# Mutating a nanobody against the toxin HicA

The target was the bacterial toxin HicA: MINPLTPRDIVQKLRALGFSGPYPGGNHQYMVKGSLKVRIPNPHHGQTISVGLVNKIIRQAGLTEEEWEKA

The starting nanobody, numbered sequentially rather than by an antibody scheme: QVQLVESGGGLVQAGDSLRVSCAGSGFTSSIDEMGWFRQAPGKEREFVASISRGGIINYADSVRGRFTISRDNAESMMYLQMNSLKPEDTAVYYCAADDEDDYDDDPVIEWPYWGQGTQVTVSS

Computed backbone of the complex, before any changes:
């Protein structure tokens, strides 16, 4: 089951999955693994990142829900 | 079209310095970020350093303090000065470029432009 997460939670999971970063970018921080670049969403003031956007990150990064949950 | 060509690789001894260069062509004003990656035999390609058009610089922890990235926008050149080289730095070094820093609907992309790579070998 995928839950909403803070930007910090996203970064921690991506590090556990082998991504390096976060690195400052133009409008967004980003993380890198191989040739992939993941922009870290900037939600409004203290809000979590929606389940929909979390699911998009998982799919586009080539991860499974199971890998994501264990991270 | 964007083309990237690395040069300056070679064989050096541990503790030596080496400077690799990336010559770019076909860039428009939209190229925002350039970077260096490296790939050792049997390993996944890894991020080394990046520099934005506005001068924001990032380094992987493994090279911070030893490597220096710089960029000459007028000549479309990017450089990586590598000091205090170690055998663990042995890899093919690739330059890469990204032409957008804002992808409204796609949080994950592949870096779109890559060079062919230049070999750096550090002997003990």
């Amino acid at each position: 089951m995928i839950n909403p997460l803070t930007p910090r939670d996203i970064v921690q999971k991506l590090r556990a999955l082998g991504f390096s970063g976060p690195y400052p970018g133009g409008n967004h921080q980003y993380m890198v693994k191989g040739s992939l670049k993941v922009r870290i969403p900037n939600p409004h003031h203290g809000q979590t990142i929606s389940v929909g956007l979390v699911n998009k990150i998982i799919r586009q990064a080539g991860l499974t829900e199971e890998e994501w949950e264990k991270a | 079209q964007v083309q990237l060509v690395e040069s300056g690789g070679g064989l050096v001894q541990a503790g030596d310095s080496l400077r690799v260069s990336c010559a770019g062509s076909g860039f428009t004003s939209s190229i925002d970020e350039m970077g260096w990656f490296r790939q050792a035999p049997g390993k996944e390609r890894e991020f080394v350093a990046s520099i934005s058009r506005g001068g924001i610089i990032n380094y992987a922890d493994s090279v911070r303090g030893r490597f220096t990235i710089s960029r000459d926008n007028a000549e479309s050149m990017m450089y990586l000065q590598m000091n205090s080289l170690k055998p663990e730095d042995t890899a093919v070094y690739y330059c890469a470029a990204d032409d957008e820093d804002d992808y409204d609907d796609d949080p994950v992309i592949e870096w779109p432009y890559w060079g062919q790579g230049t070999q750096v070998t550090v002997s003990s």

All structures and changes in binding described here were computed, and none was checked by measurement.

Mutant 1. The mutation p.Tyr103Glu replaced a tyrosine in the binder's CDR3 loop that lay against the target's Arg39 and hydrogen-bonded to it through the backbone. Its predicted effect was to leave binding about as it was, and the parent sequence stayed. Glu103 found no lasting partner on the target, which suggested that the tyrosine's contact had contributed little.

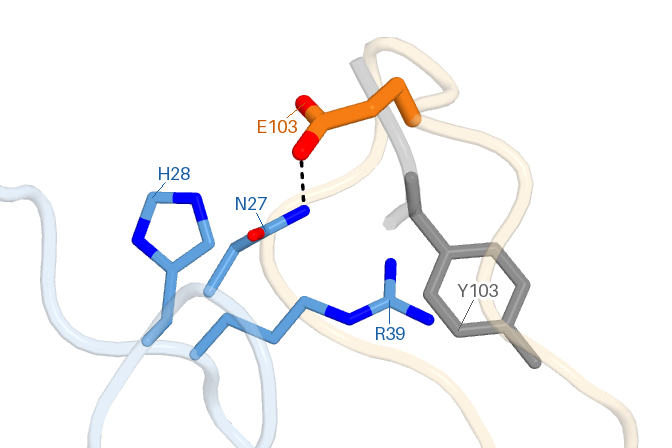
Close-up of p.Tyr103Glu near the target's Asn27, His28 and Arg39, with the old side chain in gray, the new one in orange and target residues in blue. Dashes in these pictures mark polar contacts in a single prediction; the text goes by what most predictions agree on, which may be fewer bonds.

Mutant 2. Here p.Asn58Tyr was paired with p.Trp111Val. In CDR2, Asn58 touched the target's Tyr23 and Pro24 and hydrogen-bonded to the Pro24 backbone. In CDR3, Trp111 rested on the target's Lys37 and formed a backbone hydrogen bond with Ser35. The variant showed greatly reduced predicted binding and was dropped. It could not be placed reliably on the target. Crowding at position 58 or the loss of the large ring at 111 might have been responsible, but the two could not be separated.

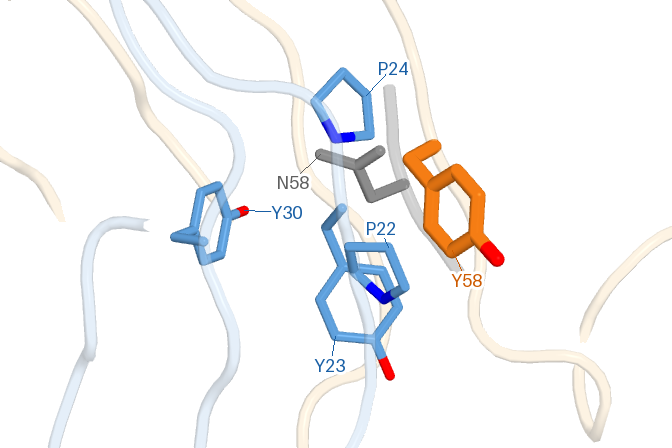
Close-up of p.Asn58Tyr with the target's Pro22, Tyr23, Pro24 and Tyr30.

Mutant 3. The next pair was p.Asn58Trp and p.Val108Asn. Asn58 sat by the target's Tyr23 and Pro24, while Val108, in CDR3, nestled among the target's Val38, Ile57, Gln60 and Ala61. With both mutations, engagement with the target was expected to be severely impaired, so neither was kept. Again no dependable binding arrangement emerged. A polar amide seemed a poor fit for the valine's largely nonpolar surroundings, though the bulky tryptophan could also have been at fault.

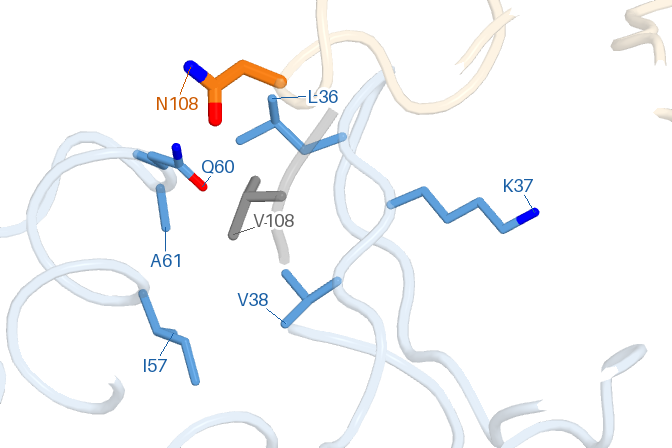
Close-up of p.Val108Asn, laid onto the parent's pose, with the target's Leu36, Lys37, Val38, Ile57, Gln60 and Ala61.

Mutant 4. The mutations p.Asp105His and p.Asp106Asn removed neighboring negative charges from CDR3. Asp105 had a backbone hydrogen bond to the target's Lys56, and Asp106 a hydrogen bond to Gln60. The resulting binder was predicted to hold the target much as before, and the parent sequence was retained. His105 only grazed Lys56, while Asn106 made a backbone hydrogen bond to the target's Arg39. Apparently neither charge was essential in this arrangement of the loop.

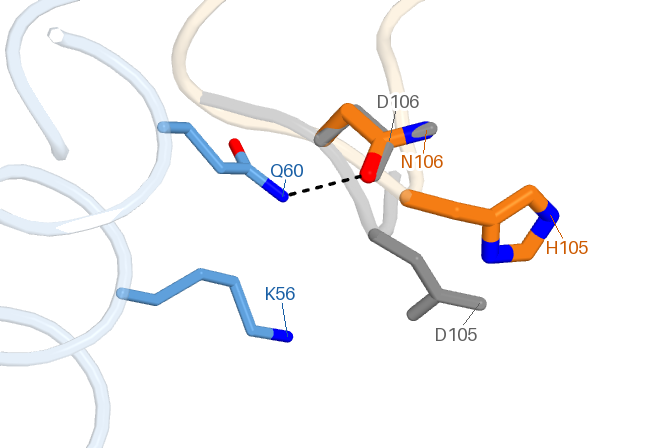
Close-up of p.Asp105His and p.Asp106Asn with the target's Lys56 and Gln60.

Mutant 5. On its own, p.Val108Thr swapped a methyl group for a hydroxyl in the binder side chain that touched the target's Val38, Ile57, Gln60 and Ala61. It left the nanobody a far weaker binder in the prediction and was discarded. The model offered no trustworthy complex. Since threonine and valine have nearly the same shape, polarity was the likely problem: a buried hydroxyl gives up its water and needs a new partner in return.

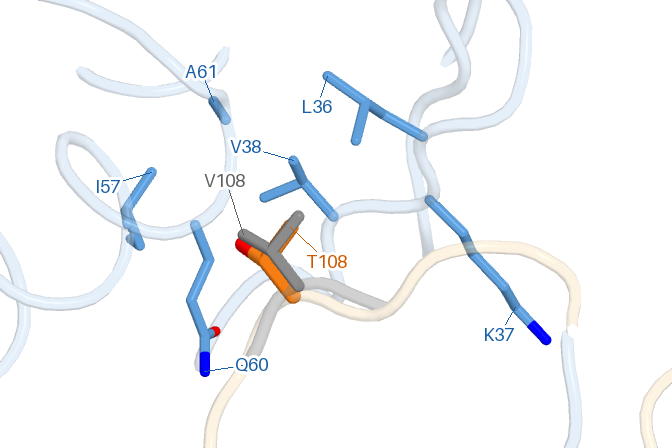
Close-up of p.Val108Thr with the target's Leu36, Lys37, Val38, Ile57, Gln60 and Ala61.

Mutant 6. This mutant combined p.Asp106Tyr and p.Pro107Asp. Asp106 hydrogen-bonded to the target's Gln60. Pro107 lay against the helix carrying Leu53, Lys56, Ile57 and Gln60, and paired its backbone with that of the target's Arg39. With these mutations applied, computed binding was greatly enhanced, and the mutant became the parent sequence. Tyr106 settled into a hydrophobic patch formed by the target's Ile10, Ile40, Pro41, Ile49, Leu53 and Ile57, and took over the backbone bond to Arg39. Asp107 formed a salt bridge with the target's Lys56, while the binder's Glu33 lost its bridge to Lys37. The loop seemed to have shifted, burying a ring where the target was greasy and placing an acid where it was positive, although the gain could not be divided between the mutations.

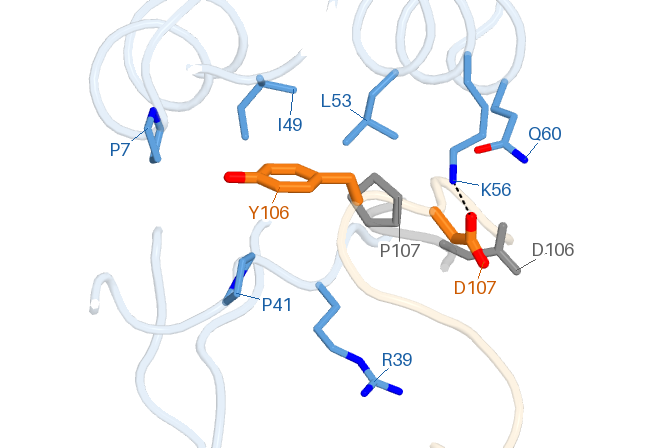
Close-up of p.Asp106Tyr and p.Pro107Asp, with the old binder laid onto the new pose, showing the target's Pro7, Arg39, Pro41, Ile49, Leu53, Lys56 and Gln60.

Mutant 7. The mutation p.Tyr106Lys put a flexible, charged chain in place of the ring that touched the target's Ile10, Ile40, Ile49 and their neighbors. Its modelled effect was to weaken binding sharply, so Tyr106 stayed. No convincing pose was found. Lysine probably could not cover the patch as the ring had, and its charge would have been unwelcome among nonpolar side chains on a face already rich in positive residues.

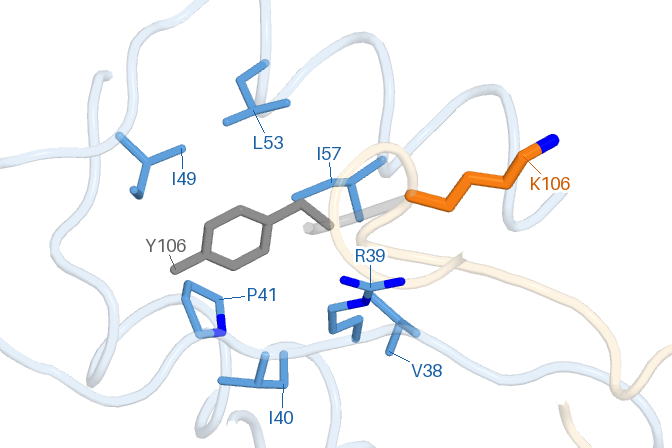
Close-up of p.Tyr106Lys, laid onto the parent's pose, with the target's Val38, Arg39, Ile40, Pro41, Ile49, Leu53 and Ile57.

Mutant 8. Further along CDR3, p.Ile109Tyr changed a residue whose contact with the target was a backbone hydrogen bond to Lys37. The variant showed improved predicted binding and was adopted as the parent sequence. Tyr109 kept that bond and also laid its side chain against Lys37, a contact that the binder's Tyr103 gave up. The binder's Asp107 gained a backbone bond with the target's Arg39. An aromatic ring sits well along a lysine's hydrocarbon stem, which may have steadied the loop on this strand.

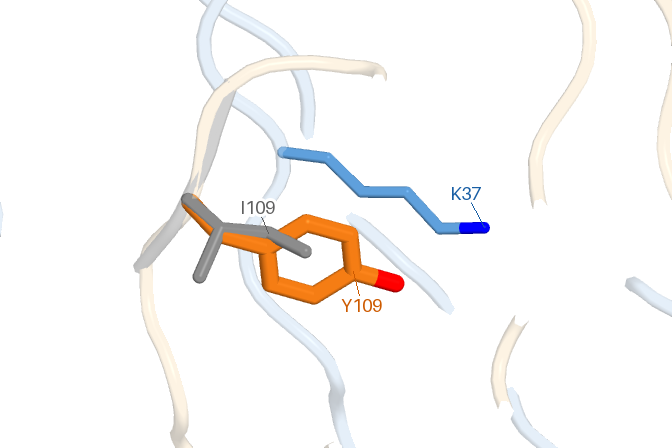
Close-up of p.Ile109Tyr with the target's Lys37.

Mutant 9. The mutations p.Tyr106Thr and p.Trp111Phe made two binder side chains smaller. Tyr106 filled the target's hydrophobic patch, and Trp111 touched Lys37 and bonded to the Ser35 backbone. If the binder took on both, its engagement was predicted to suffer badly, and the parent sequence stood. Phe111 preserved the tryptophan's contacts, but Thr106 left the patch and only hydrogen-bonded to the target's Arg39. The binder's Asp105 also lost a salt bridge to Arg39. The vacated patch was the likelier cause, though neither mutation was tested alone.

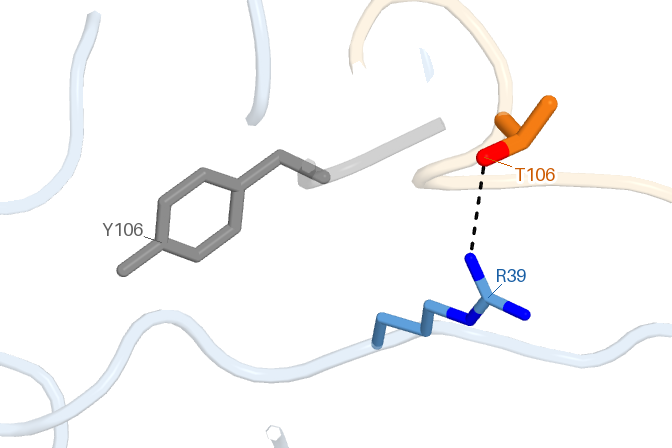
Close-up of p.Tyr106Thr, with the old binder laid onto the new pose, showing the target's Arg39.

Mutant 10. Next came p.Asp107Tyr with p.Trp111Lys. Asp107 had a salt bridge to the target's Lys56 and a backbone bond to Arg39, while Trp111 leaned on the target's Lys37. This binder was predicted to hold the target far more loosely and was set aside. Its position on the target was too uncertain to read contacts from. A bulky ring at 107 might have disturbed the loop, or Lys111 might have been repelled by Lys37.

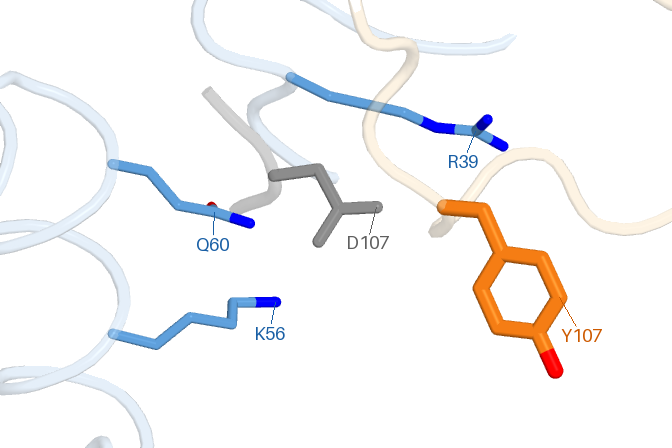
Close-up of p.Asp107Tyr, laid onto the parent's pose, with the target's Arg39, Lys56 and Gln60.

Mutant 11. The single mutation p.Asp107Leu replaced the acid facing the target's Lys56 with a nonpolar side chain of similar size. It made the nanobody a much weaker binder by computation and was not kept. Leu107 retained the backbone bond to the target's Arg39 and pressed against Pro41, Lys56 and Ile57, but the salt bridge was gone. The binder's Tyr106 lost touch with the target's Ile10 and Ile40, and Asp105 lost its bridge to Arg39. Leucine may have competed for the hydrophobic surface and unseated the tyrosine.

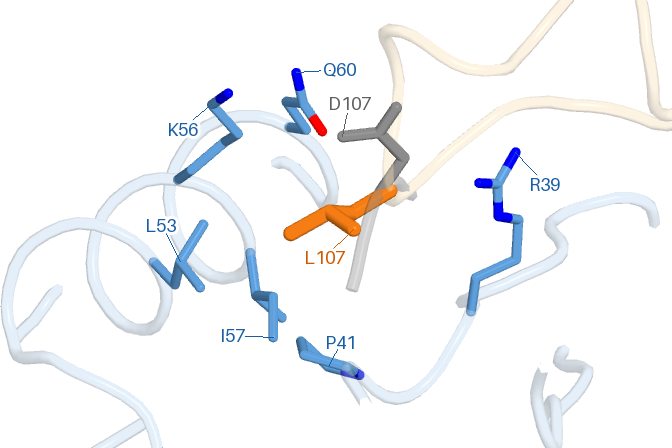
Close-up of p.Asp107Leu with the target's Arg39, Pro41, Leu53, Lys56, Ile57 and Gln60.

Mutant 12. The mutation p.Asp107Glu lengthened the same acid, which contacted the target's Lys56 and Arg39, by one carbon. With it applied, predicted binding was roughly maintained, and Asp107 remained in the parent sequence. Glu107 still bridged to Lys56 and also rested against it, though the backbone bond to Arg39 was absent. The position appeared to tolerate extra length in a side chain that stayed polar.

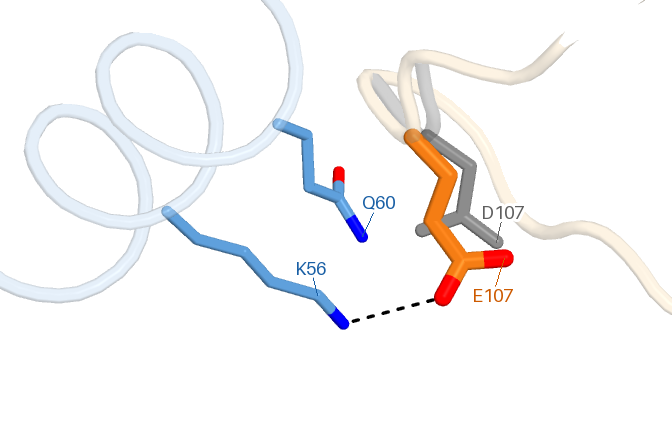
Close-up of p.Asp107Glu with the target's Lys56 and Gln60.

Mutant 13. The mutation p.Glu110Phe replaced a CDR3 acid that hydrogen-bonded to the target's Ser35 and touched both Ser35 and Leu36. What it did to predicted binding was strengthen it, making this the new parent sequence. Phe110 gave up the hydrogen bond but stayed against Ser35 and Leu36 and reached the target's Gln60 too. Elsewhere, the binder's Asn58 gained a hydrogen bond to the target's Tyr30, and Tyr103 and Asp104 came against Arg39 and Asn27, respectively. A ring probably suited the leucine's nonpolar surface better than a carboxylate had.

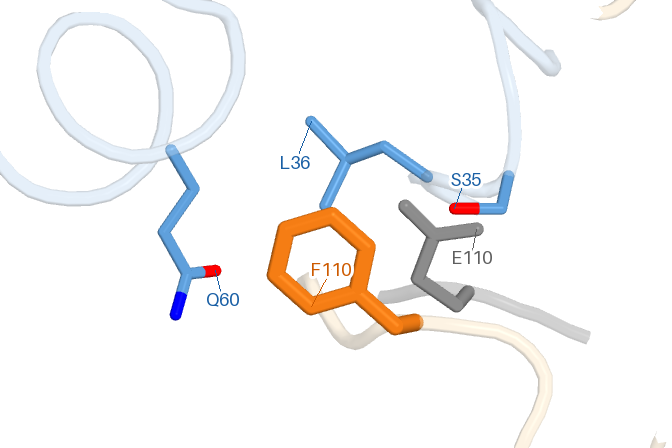
Close-up of p.Glu110Phe with the target's Ser35, Leu36 and Gln60.

Mutant 14. This mutant carried p.Tyr59Trp and p.Val108Trp. Tyr59, in CDR2, hardly reached the target's Tyr23, whereas Val108 now sat among the target's Leu36, Val38, Leu53, Lys56 and Ile57. The variant showed much poorer modelled binding and was rejected. Trp59 remained peripheral, but Trp108 reached toward the target's Leu14, Phe19 and Ala61, abandoning Leu53 and Ile57. In the binder's framework, Phe37 lost the target's Val32, and Glu44 lost Lys33 and Gly34. The large ring at 108 may have levered the binder out of position, though a contribution from Trp59 could not be excluded.

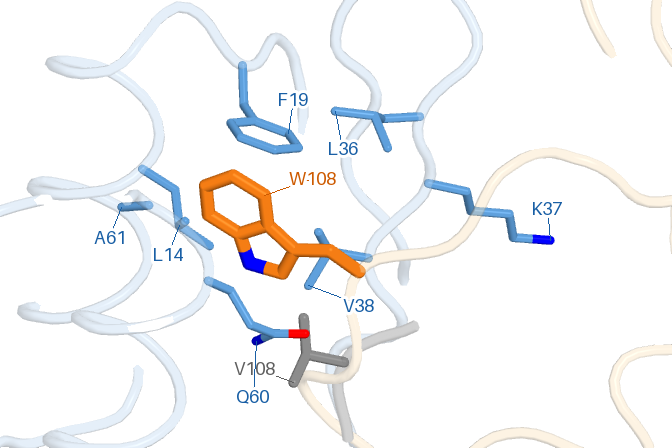
Close-up of p.Val108Trp with the target's Leu14, Phe19, Leu36, Lys37, Val38, Gln60 and Ala61.

Mutant 15. The mutation p.Asp107Gln removed the charge from a residue that, in the current parent, lay against the target's Arg39 and bonded to its backbone, no longer bridging to Lys56. Engagement with the target was expected to be about the same, so the parent sequence did not change. Gln107 kept those contacts and added a hydrogen bond to Arg39. Together with the glutamate and leucine results, this suggested that polarity mattered more here than charge.

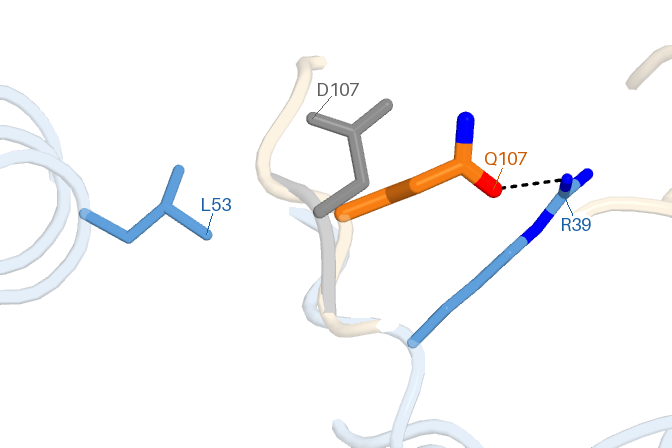
Close-up of p.Asp107Gln with the target's Arg39 and Leu53.

Mutant 16. The mutation p.Tyr103Asp altered a tyrosine that now rested on the target's Arg39 and made a backbone hydrogen bond to His28. The mutant was predicted to bind about as tightly as the parent sequence, which was kept. Asp103 preserved the His28 bond and formed a salt bridge with Arg39, while the binder's Asp101 and Asp102 reshuffled their contacts around the target's Asn27 and His28. As with glutamate earlier, an acid seemed to serve about as well as the ring.

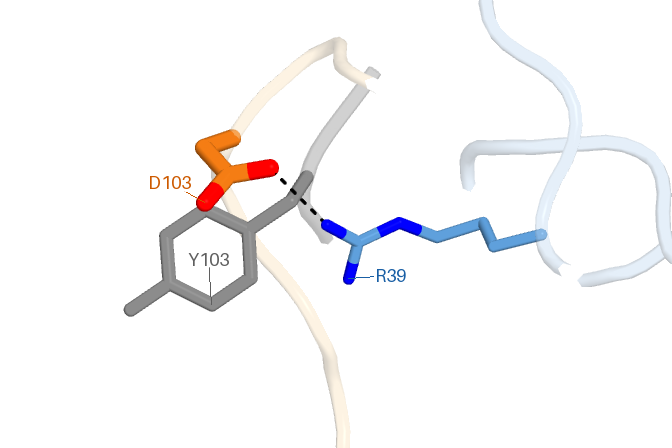
Close-up of p.Tyr103Asp with the target's Arg39.

The best design overall was mutant 13, which carried p.Asp106Tyr, p.Pro107Asp, p.Ile109Tyr and p.Glu110Phe. It was predicted to bind far better than the starting nanobody, with a confidently modelled interface.

Its sequence was: QVQLVESGGGLVQAGDSLRVSCAGSGFTSSIDEMGWFRQAPGKEREFVASISRGGIINYADSVRGRFTISRDNAESMMYLQMNSLKPEDTAVYYCAADDEDDYDDYDVYFWPYWGQGTQVTVSS

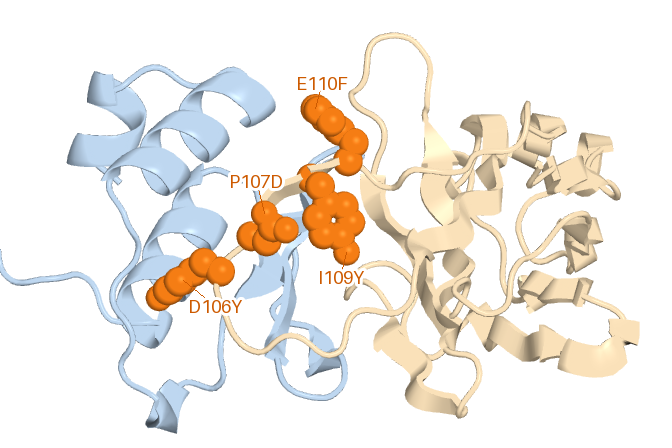
The whole final complex, with the target in pale blue, the binder in pale orange and the side chains that differ from the start as orange spheres.

The predictions favored a binder whose CDR3 ran along the target from Ser35 to Arg39, held by backbone hydrogen bonds from positions 107, 109 and 111. They favored tyrosine at 106 for the target's patch of Ile10, Ile40, Pro41, Ile49 and Leu53, and a compact, nonpolar valine at 108 against Val38 and Ile57. Between them, position 107 suited a polar side chain such as aspartate, glutamate or glutamine. Aromatic rings were preferred at 109, against the target's Lys37, and at 110, against Leu36. The binder's Asp98, Asp101 and Asp105 met the positive charges of the target's Lys37 and Arg39, while position 103 accepted either tyrosine or an acid.

The predictions argued against lysine at 106, leucine at 107 and even the mildly polar threonine at 108. Threonine at 106, asparagine or tryptophan at 108, tyrosine at 107, large rings at 58 and replacements for Trp111 also fared badly, but each appeared only alongside another mutation, so those warnings were less certain.